Substitutions in a minibinder against an archaeal oxidoreductase subunit

The target is NAD(P)H-dependent oxidoreductase subunit E from Archaea, possibly just one domain of it.

Target sequence: MSLPEEENRFLDTVLEKASRLDSPILFILHQLQERYGMIKPEHADHVSARLGIPLVRLHAAAEFYEHFTLERRGRYIIRLCRGIVCHGKGSLPILEALKERLGIEDGETTEDGMVTLETASCIGQCDGAPAMMINDVVYRDLTVEGAIAIIDDILKEGGA

Starting binder sequence: SPGSLSPLERAAYEMMAEDMKKIIRSLERMIQETDDDEEREDLEEIQEMFKEEHEDTLEFIKNN

Here is the predicted structure of the unmutated complex.
Amino acid sequence: MSLPEEENRFLDTVLEKASRLDSPILFILHQLQERYGMIKPEHADHVSARLGIPLVRLHAAAEFYEHFTLERRGRYIIRLCRGIVCHGKGSLPILEALKERLGIEDGETTEDGMVTLETASCIGQCDGAPAMMINDVVYRDLTVEGAIAIIDDILKEGGA
Amino acid sequence: SPGSLSPLERAAYEMMAEDMKKIIRSLERMIQETDDDEEREDLEEIQEMFKEEHEDTLEFIKNN
């Protein structure tokens, strides 16, 4: 599968620089994220093939380092805590309500591209569990009704 | 909040910070070795981006 000429030229430049580095994976991911806003699957495949870097290694680095996005994510990124403390305080009913309200599963983005739903084992807000983040904003001591109200407000403002 | 990052998460961010340091050092070598002024300016811009990202990552680790 061929890439657009502009993308091929950019990747050639990035890979040439990366070949001269001690830590090429992070450099490559950073450059792709900066240029395209995400790590596109076709770019990851191209890099894996060209440099002999296992695709799983590229994906693992991209998935864990929160700066990188393997796919285009929504304008609002919801990160709901599913750690053991949050689970004991009722995060699962909140997750199920969000999935139903948004019409998506964990890890998916709404059809209009506006909202991405994620869970994490810890978002650093265990003392305010159940908690979630939407982009950089933290919401603590959530109830099902409270979480839905927050989402409704975001969808109203984003959909205007 | 105490211990915002799990030990595993913390170790991963610390590894990424260390990799950024390696990239910054490698870019410094490339900057010193190149005879092309346009390439040098490009590499310097990229290195500055990684220096800023490295500082941001260290601050994130410190605060979480």

Nothing here is measured in a lab: every structure and every outcome comes from computational prediction.

Round 1. Q: What does E39D/E53I do to the starting design? On the binder's second helix, Glu39 forms a salt bridge with target Arg20 while sitting near target Glu16, and Glu53 rests on target His30 and hydrogen-bonds to target Tyr65. A: The pair is expected to reduce affinity, and the variant cannot be placed reliably. Aspartate has less reach and isoleucine has no side-chain hydrogen bonding, so either could be responsible. The starting design remains the incumbent.

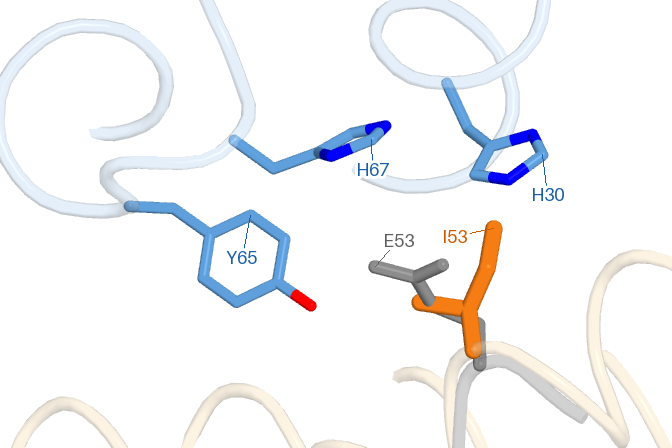
E53I near target His30, Tyr65 and His67, laid onto the earlier pose, with the old side chain gray, the new one orange and target residues blue. The close-ups each come from a single predicted structure, whose polar contacts are dashed; the text follows the consensus of the predictions, so the two can differ.

Round 2. Q: How does I46L fare, given that binder Ile46, on the second helix, lies against target Lys17 and Phe27? A: Predicted binding is weaker, with no dependable pose, and Ile46 stays. Leucine has the same size and similar hydrophobicity but branches farther from the backbone, which suggests that shape matters at this spot.

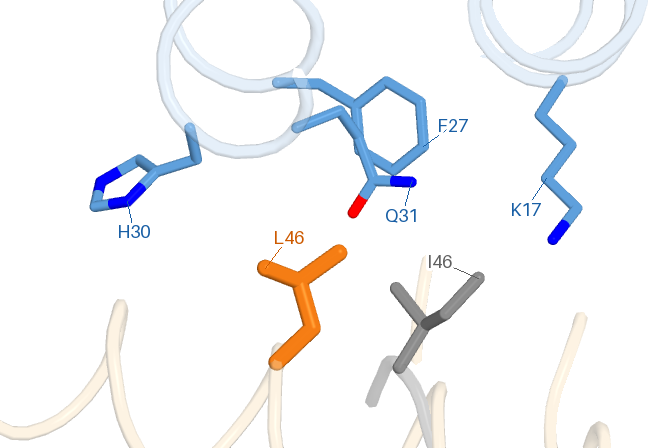
I46L beside target Lys17, Phe27, His30 and Gln31.

Round 3. Q: What about A12V/D19K on the first helix? Binder Ala12 touches target Phe64, and binder Asp19 sits against target Ser23 and hydrogen-bonds to it. A: The modelled interaction gets weaker, so neither substitution is kept. The binder's position becomes uncertain. Valine might crowd the aromatic ring, or lysine might be a poor replacement for a hydrogen-bond acceptor, but this round cannot separate the two.

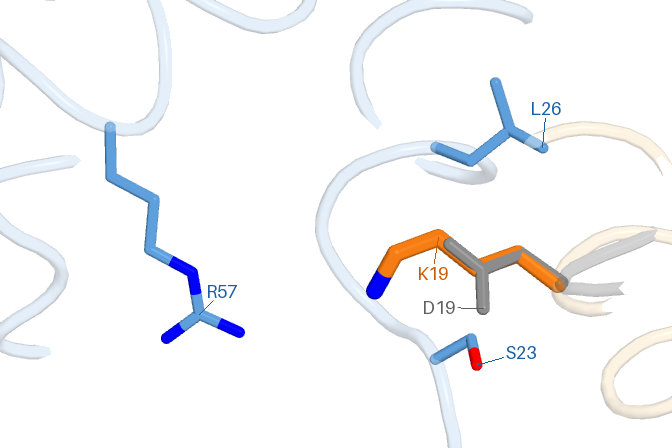
D19K laid onto the earlier pose, with target Ser23, Leu26 and Arg57.

Round 4. Q: What follows from R29L/M30G, also on the first helix? Binder Arg29 only grazes target Arg20, while binder Met30 leans on it. A: This combination is predicted to diminish binding and is dropped. No trustworthy arrangement emerges. Glycine removes a packing side chain and tends to destabilize helices, making it a plausible cause, though the leucine may contribute.

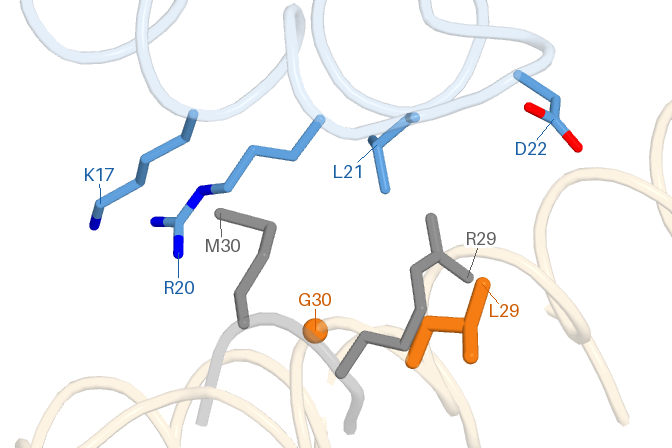
R29L/M30G near target Lys17, Arg20, Leu21 and Asp22.

Round 5. Q: What is the effect of F50N, where binder Phe50 on the second helix meets target Phe27 and His30? A: It is expected to reduce affinity, and the incumbent stands. The model cannot settle on a pose. A small polar amide probably cannot replace the broad nonpolar surface that phenylalanine offers those rings.

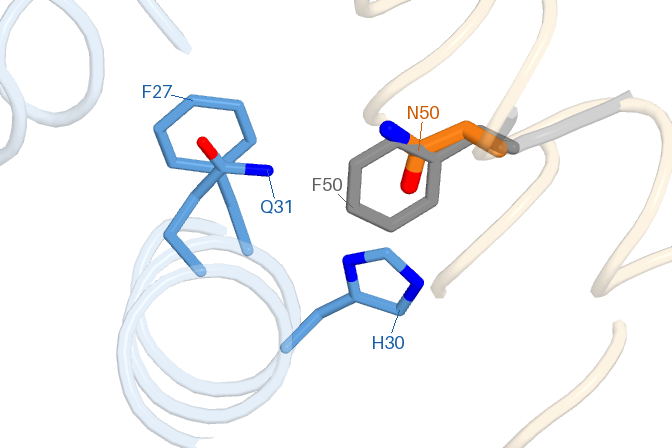
F50N laid onto the earlier pose, facing target Phe27, His30 and Gln31.

Round 6. Q: How does E53H compare, replacing the binder glutamate that touches target His30 and hydrogen-bonds to target Tyr65? A: Predicted binding is about the same, and Glu53 remains. The variant's placement is too uncertain for its contacts to explain the tie, which only hints that a negative charge is not essential here.

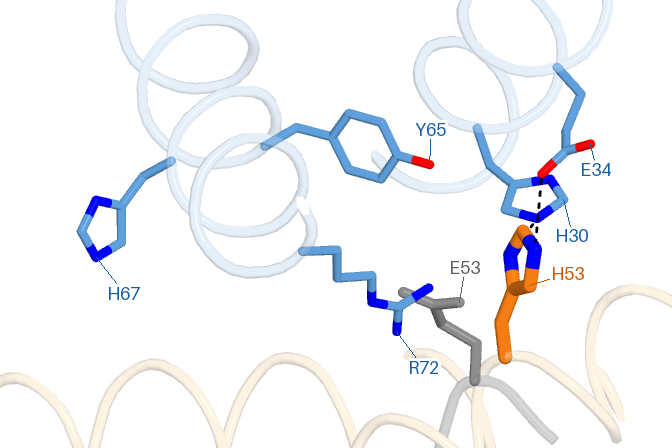
E53H among target His30, Glu34, Tyr65, His67 and Arg72.

Round 7. Q: What happens with E9S, early in the first helix, where binder Glu9 just brushes target Phe64? A: The modelled interaction is essentially unchanged, so the substitution is not adopted. Ser9 makes no consistent contact. Elsewhere, binder Met15 reaches target Phe64, and binder Asp19 trades its hydrogen bond with target Ser23 for one with target Tyr65. Glu9 probably contributes little to begin with.

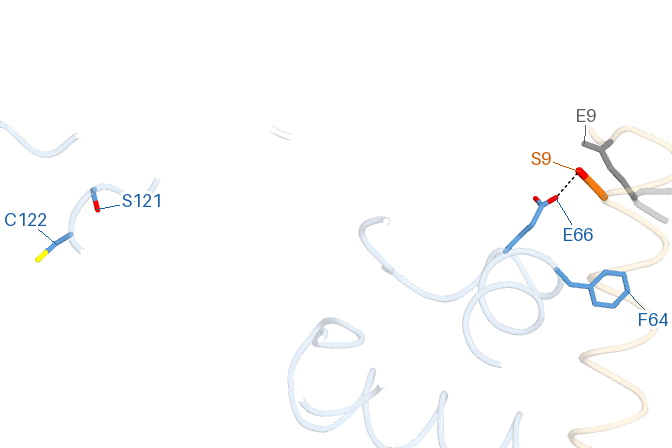
E9S with target Phe64, Glu66, Ser121 and Cys122.

Round 8. Q: And E9Q, which keeps the length of the binder side chain skimming target Phe64 but removes its charge? A: Affinity is expected to stay about level, and the incumbent holds. Gln9 makes only glancing contact with target Glu66, consistent with a position on the fringe of the interface.

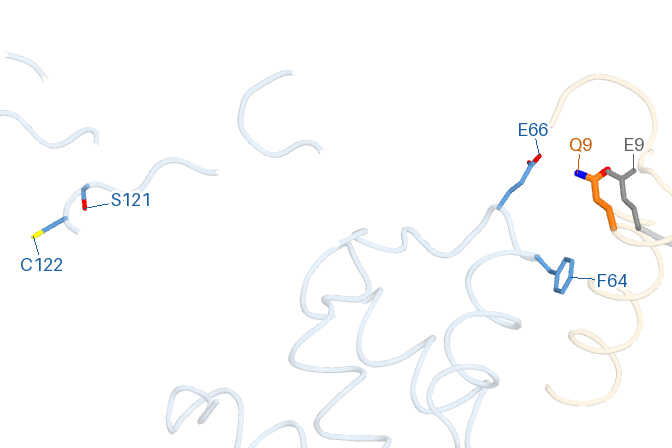
E9Q near target Phe64, Glu66, Ser121 and Cys122.

Round 9. Q: What does L43W do on the second helix, where binder Leu43 lies along target Lys17? A: Predicted binding is weaker, and the complex has no well-defined arrangement. Lysine's hydrocarbon stem makes a reasonable partner for leucine, whereas the large, rigid ring system of tryptophan may not fit. Leu43 is retained.

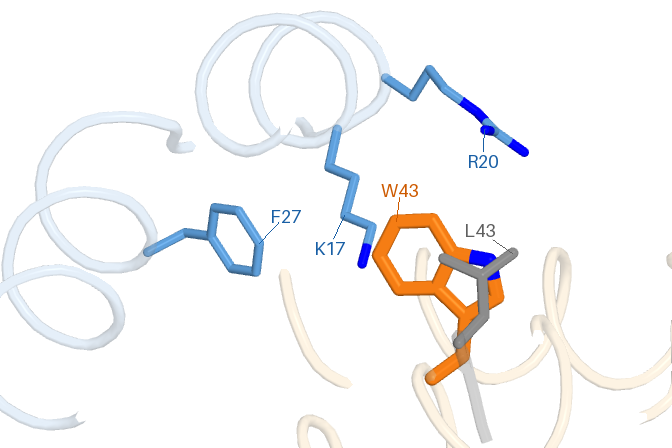
L43W beside target Lys17, Arg20 and Phe27.

Round 10. Q: How does I23V/M30L turn out? On the first helix, binder Ile23 nestles against target Ser23, Leu26 and Phe27, and binder Met30 against target Arg20. A: The modelled interaction gets weaker, with no reliable pose, and both substitutions are discarded. Valine may leave a gap in the packing, and leucine may lack methionine's reach and flexibility. Neither effect is isolated.

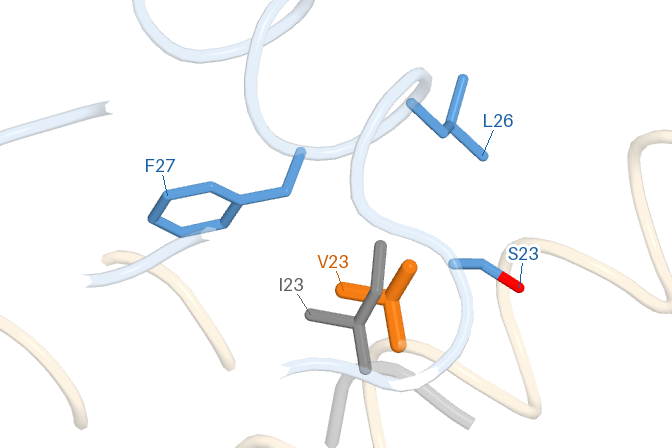
I23V facing target Ser23, Leu26 and Phe27.

Round 11. Q: What comes of D19E, which lengthens the binder's first-helix acid that touches and hydrogen-bonds to target Ser23? A: It is predicted to boost binding greatly, and the variant becomes the incumbent. Glu19 keeps the hydrogen bond and now packs against target Leu26, while the binder shifts its pose. The extra methylene likely lets one side chain serve both a polar and a nonpolar partner, though the repositioning may account for part of the gain.

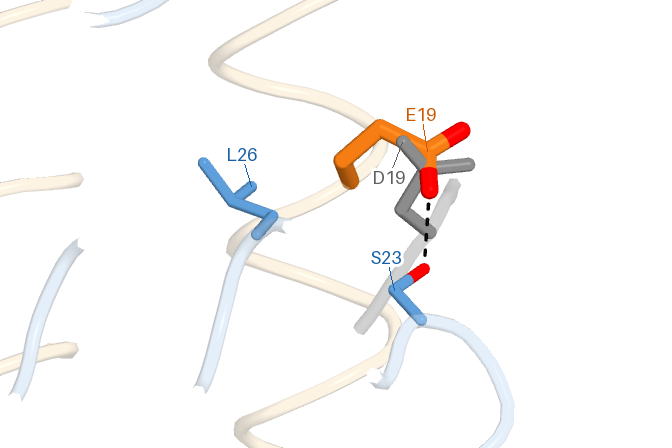
D19E with target Ser23 and Leu26.

Round 12. Q: What does the charge reversal E9K do, now that binder Glu9 lightly touches target Phe68? A: Predicted binding hardly moves, and Glu9 stays. Lys9 only skims target Glu66, without forming a salt bridge, while binder Glu53 picks up a hydrogen bond to target His67. Position 9 appears largely indifferent to charge.

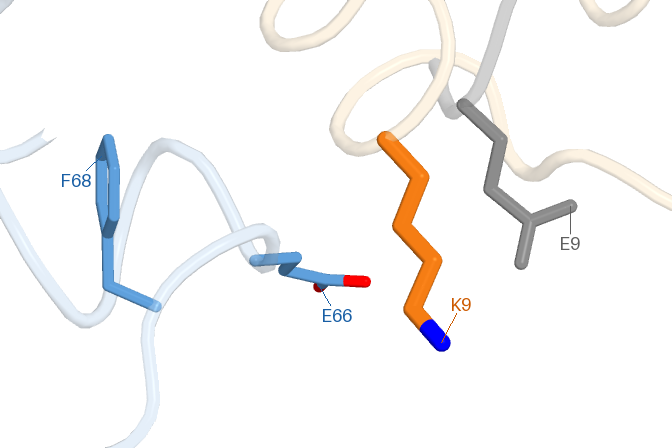
E9K near target Glu66 and Phe68.

Round 13. Q: What about M49Q/E53S on the second helix? In the incumbent, binder Met49 rests on target His30, and binder Glu53 hydrogen-bonds to that same histidine. A: Together they are expected to enhance affinity, and both join Glu19 in the new incumbent. Gln49 hydrogen-bonds to target Gln31, and Ser53 preserves the bond to His30. Binder Met16 also gains contact with target Leu26, and binder Asp56 meets target Arg72 in a salt bridge. Neutral polar side chains may suit this polar patch, but this round alone cannot divide the credit.

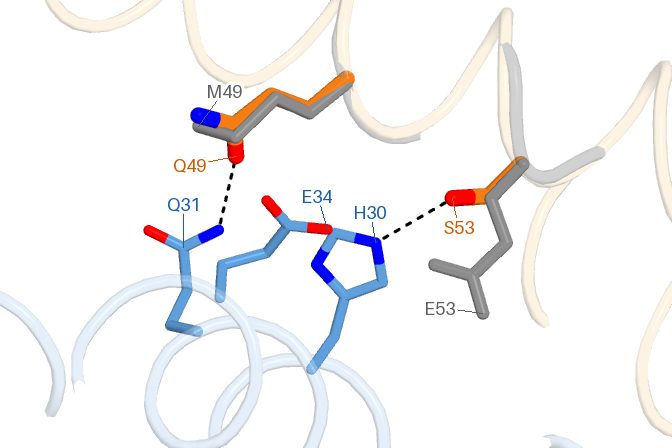
M49Q/E53S by target His30, Gln31 and Glu34, with the old binder laid onto the new pose.

Round 14. Q: What is the result of Q49L, at the binder glutamine that hydrogen-bonds to target Gln31? A: The modelled interaction gets weaker, so Gln49 is kept. Leu49 makes only faint contact with target His30 and Glu34, and binder Asp56 loses its packing and salt bridge with target Arg72. With Ser53 held constant, this suggests that the amide's hydrogen bond is worth more here than a hydrophobic side chain.

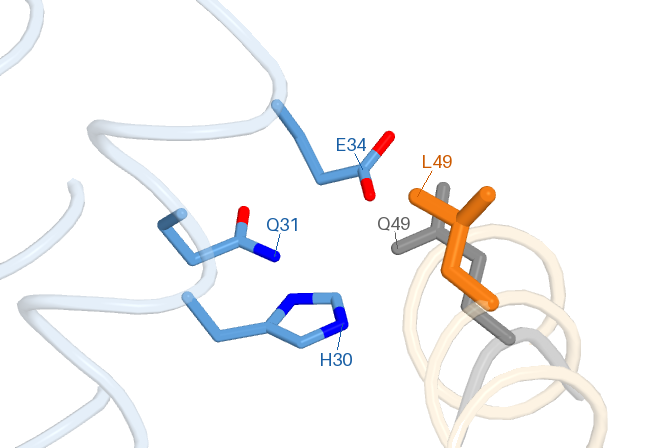
Q49L beside target His30, Gln31 and Glu34.

Round 15. Q: How does D42R fare on the second helix, where binder Asp42 forms a salt bridge with target Lys17? A: Predicted binding is far weaker, and the incumbent is unchanged. Arg42 puts a positive charge close to the lysine. Replacing an attraction with a repulsion is the likely reason for so large a loss.

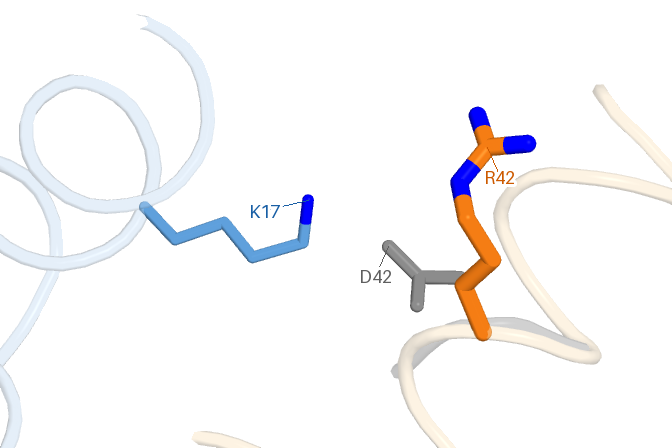
D42R next to target Lys17.

Round 16. Q: What does M16A/F50R do, with one substitution on each helix? Binder Met16 lies among target Leu26, Phe64, Tyr65 and Phe68, while binder Phe50 sits against target Phe27 and His30. A: The pair is predicted to diminish binding sharply and is rejected. No credible pose remains. Alanine probably leaves a hollow in a hydrophobic cluster, and arginine brings charge to an aromatic contact. Their shares of the loss are unknown, although the earlier asparagine variant also points to a need for nonpolar bulk at position 50.

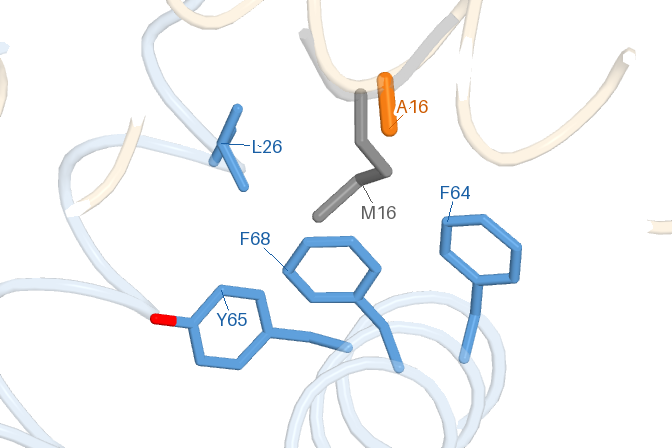
M16A laid onto the earlier pose, among target Leu26, Phe64, Tyr65 and Phe68.

Round 17. Q: What follows from A12I/S53H, given that binder Ala12 touches target Phe64 and binder Ser53 hydrogen-bonds to target His30? A: It is expected to reduce affinity, and neither substitution is carried forward. Ile12 reaches target Phe68 as well as Phe64, and His53 keeps the hydrogen bond while adding packing on His30. However, binder Met16 leaves target Leu26, and binder Asp56 parts from target Arg72. One or both larger side chains may nudge the helices out of place, so local gains cost contacts elsewhere.

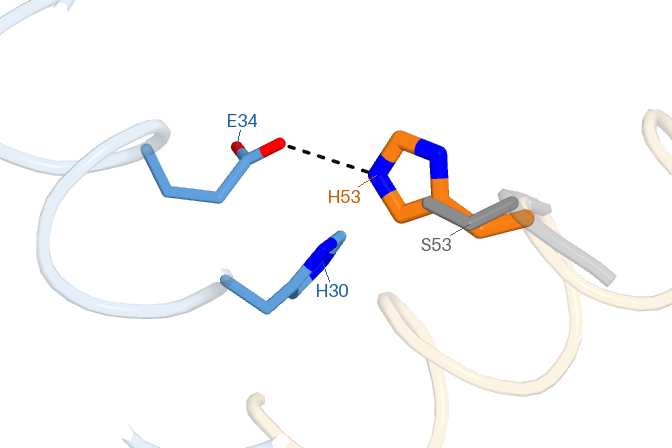
S53H with target His30 and Glu34.

Round 18. Q: How does Y13Q/K22R compare? On the first helix, binder Tyr13 rests against target Phe68, and binder Lys22 grazes target Ser23. A: Predicted binding is about even, so the incumbent stays. Gln13 hydrogen-bonds to the backbone of target Tyr65, and Arg22 remains marginal. Binder Glu19 gains a hydrogen bond to Tyr65, and binder Met16 exchanges target Phe64 for target His67. Meanwhile, binder Glu9 approaches the like charge of target Glu66, and binder Asp56 loses target Arg72. The gains and losses may simply cancel.

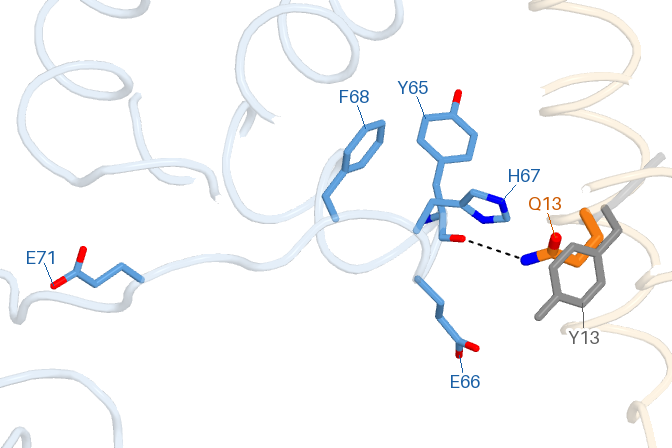
Y13Q near target Tyr65, Glu66, His67, Phe68 and Glu71.

Round 19. Q: What happens with S26Q, where binder Ser26 on the first helix touches Leu21 in a target loop? A: The modelled interaction gets stronger, and the substitution is adopted. Gln26 packs against target Leu21 and Asp22 and hydrogen-bonds to both the backbone and the side chain of Asp22, although binder Phe60 loses contact with target Arg72. The longer side chain probably carries its amide to loop groups that serine cannot reach.

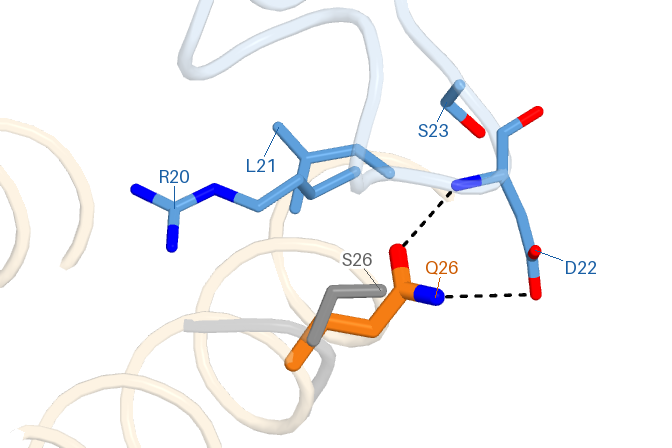
S26Q beside target Arg20, Leu21, Asp22 and Ser23.

The best design overall carries D19E/S26Q/M49Q/E53S. Its predicted binding is far stronger than that of the starting design, and its interface is modelled with confidence.

Final binder sequence: SPGSLSPLERAAYEMMAEEMKKIIRQLERMIQETDDDEEREDLEEIQEQFKESHEDTLEFIKNN

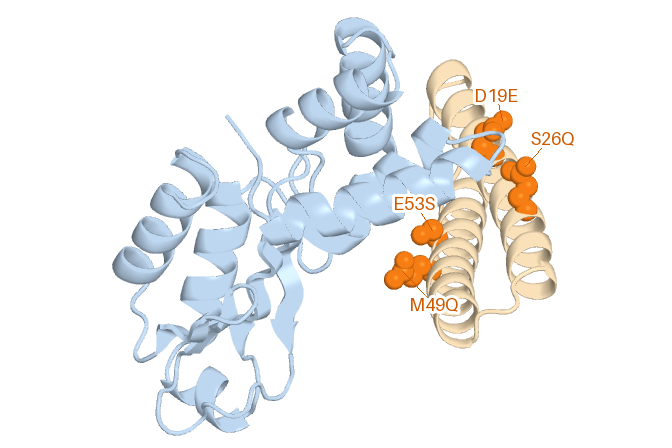
The whole final complex, with the target pale blue, the binder pale orange and side chains that differ from the start as orange spheres.

So what does this target want? The predictions favor a hydrophobic core with closely matched shapes. Binder Ile23, Ile46 and Phe50 gather around target Phe27, and Leu43 lies along target Lys17. Binder Ala12 and Met16 meet the aromatic patch formed by target Phe64, Tyr65 and Phe68, and Met30 covers target Arg20. The evidence is most direct for positions 43, 46 and 50, since 12, 16, 23 and 30 change only in pairs.

Around that core, the predictions favor polar side chains of suitable reach. Binder Glu19, at target Ser23 and Leu26, brings the largest predicted gain. Glutamine suits position 26, facing target Asp22, and position 49, facing target Gln31. Serine at 53 bonds to target His30, though its own contribution is never isolated. Position 42 calls for an acid opposite target Lys17, and Glu39 pairs similarly with target Arg20. Position 9 tolerates every polar residue tried.

The predictions argue against a positive charge at 42, tryptophan at 43, leucine at 46 or 49, and a polar residue at 50. They also caution against combinations that trim the core side chains or enlarge both 12 and 53, since a new local contact can come with weaker modelled binding overall.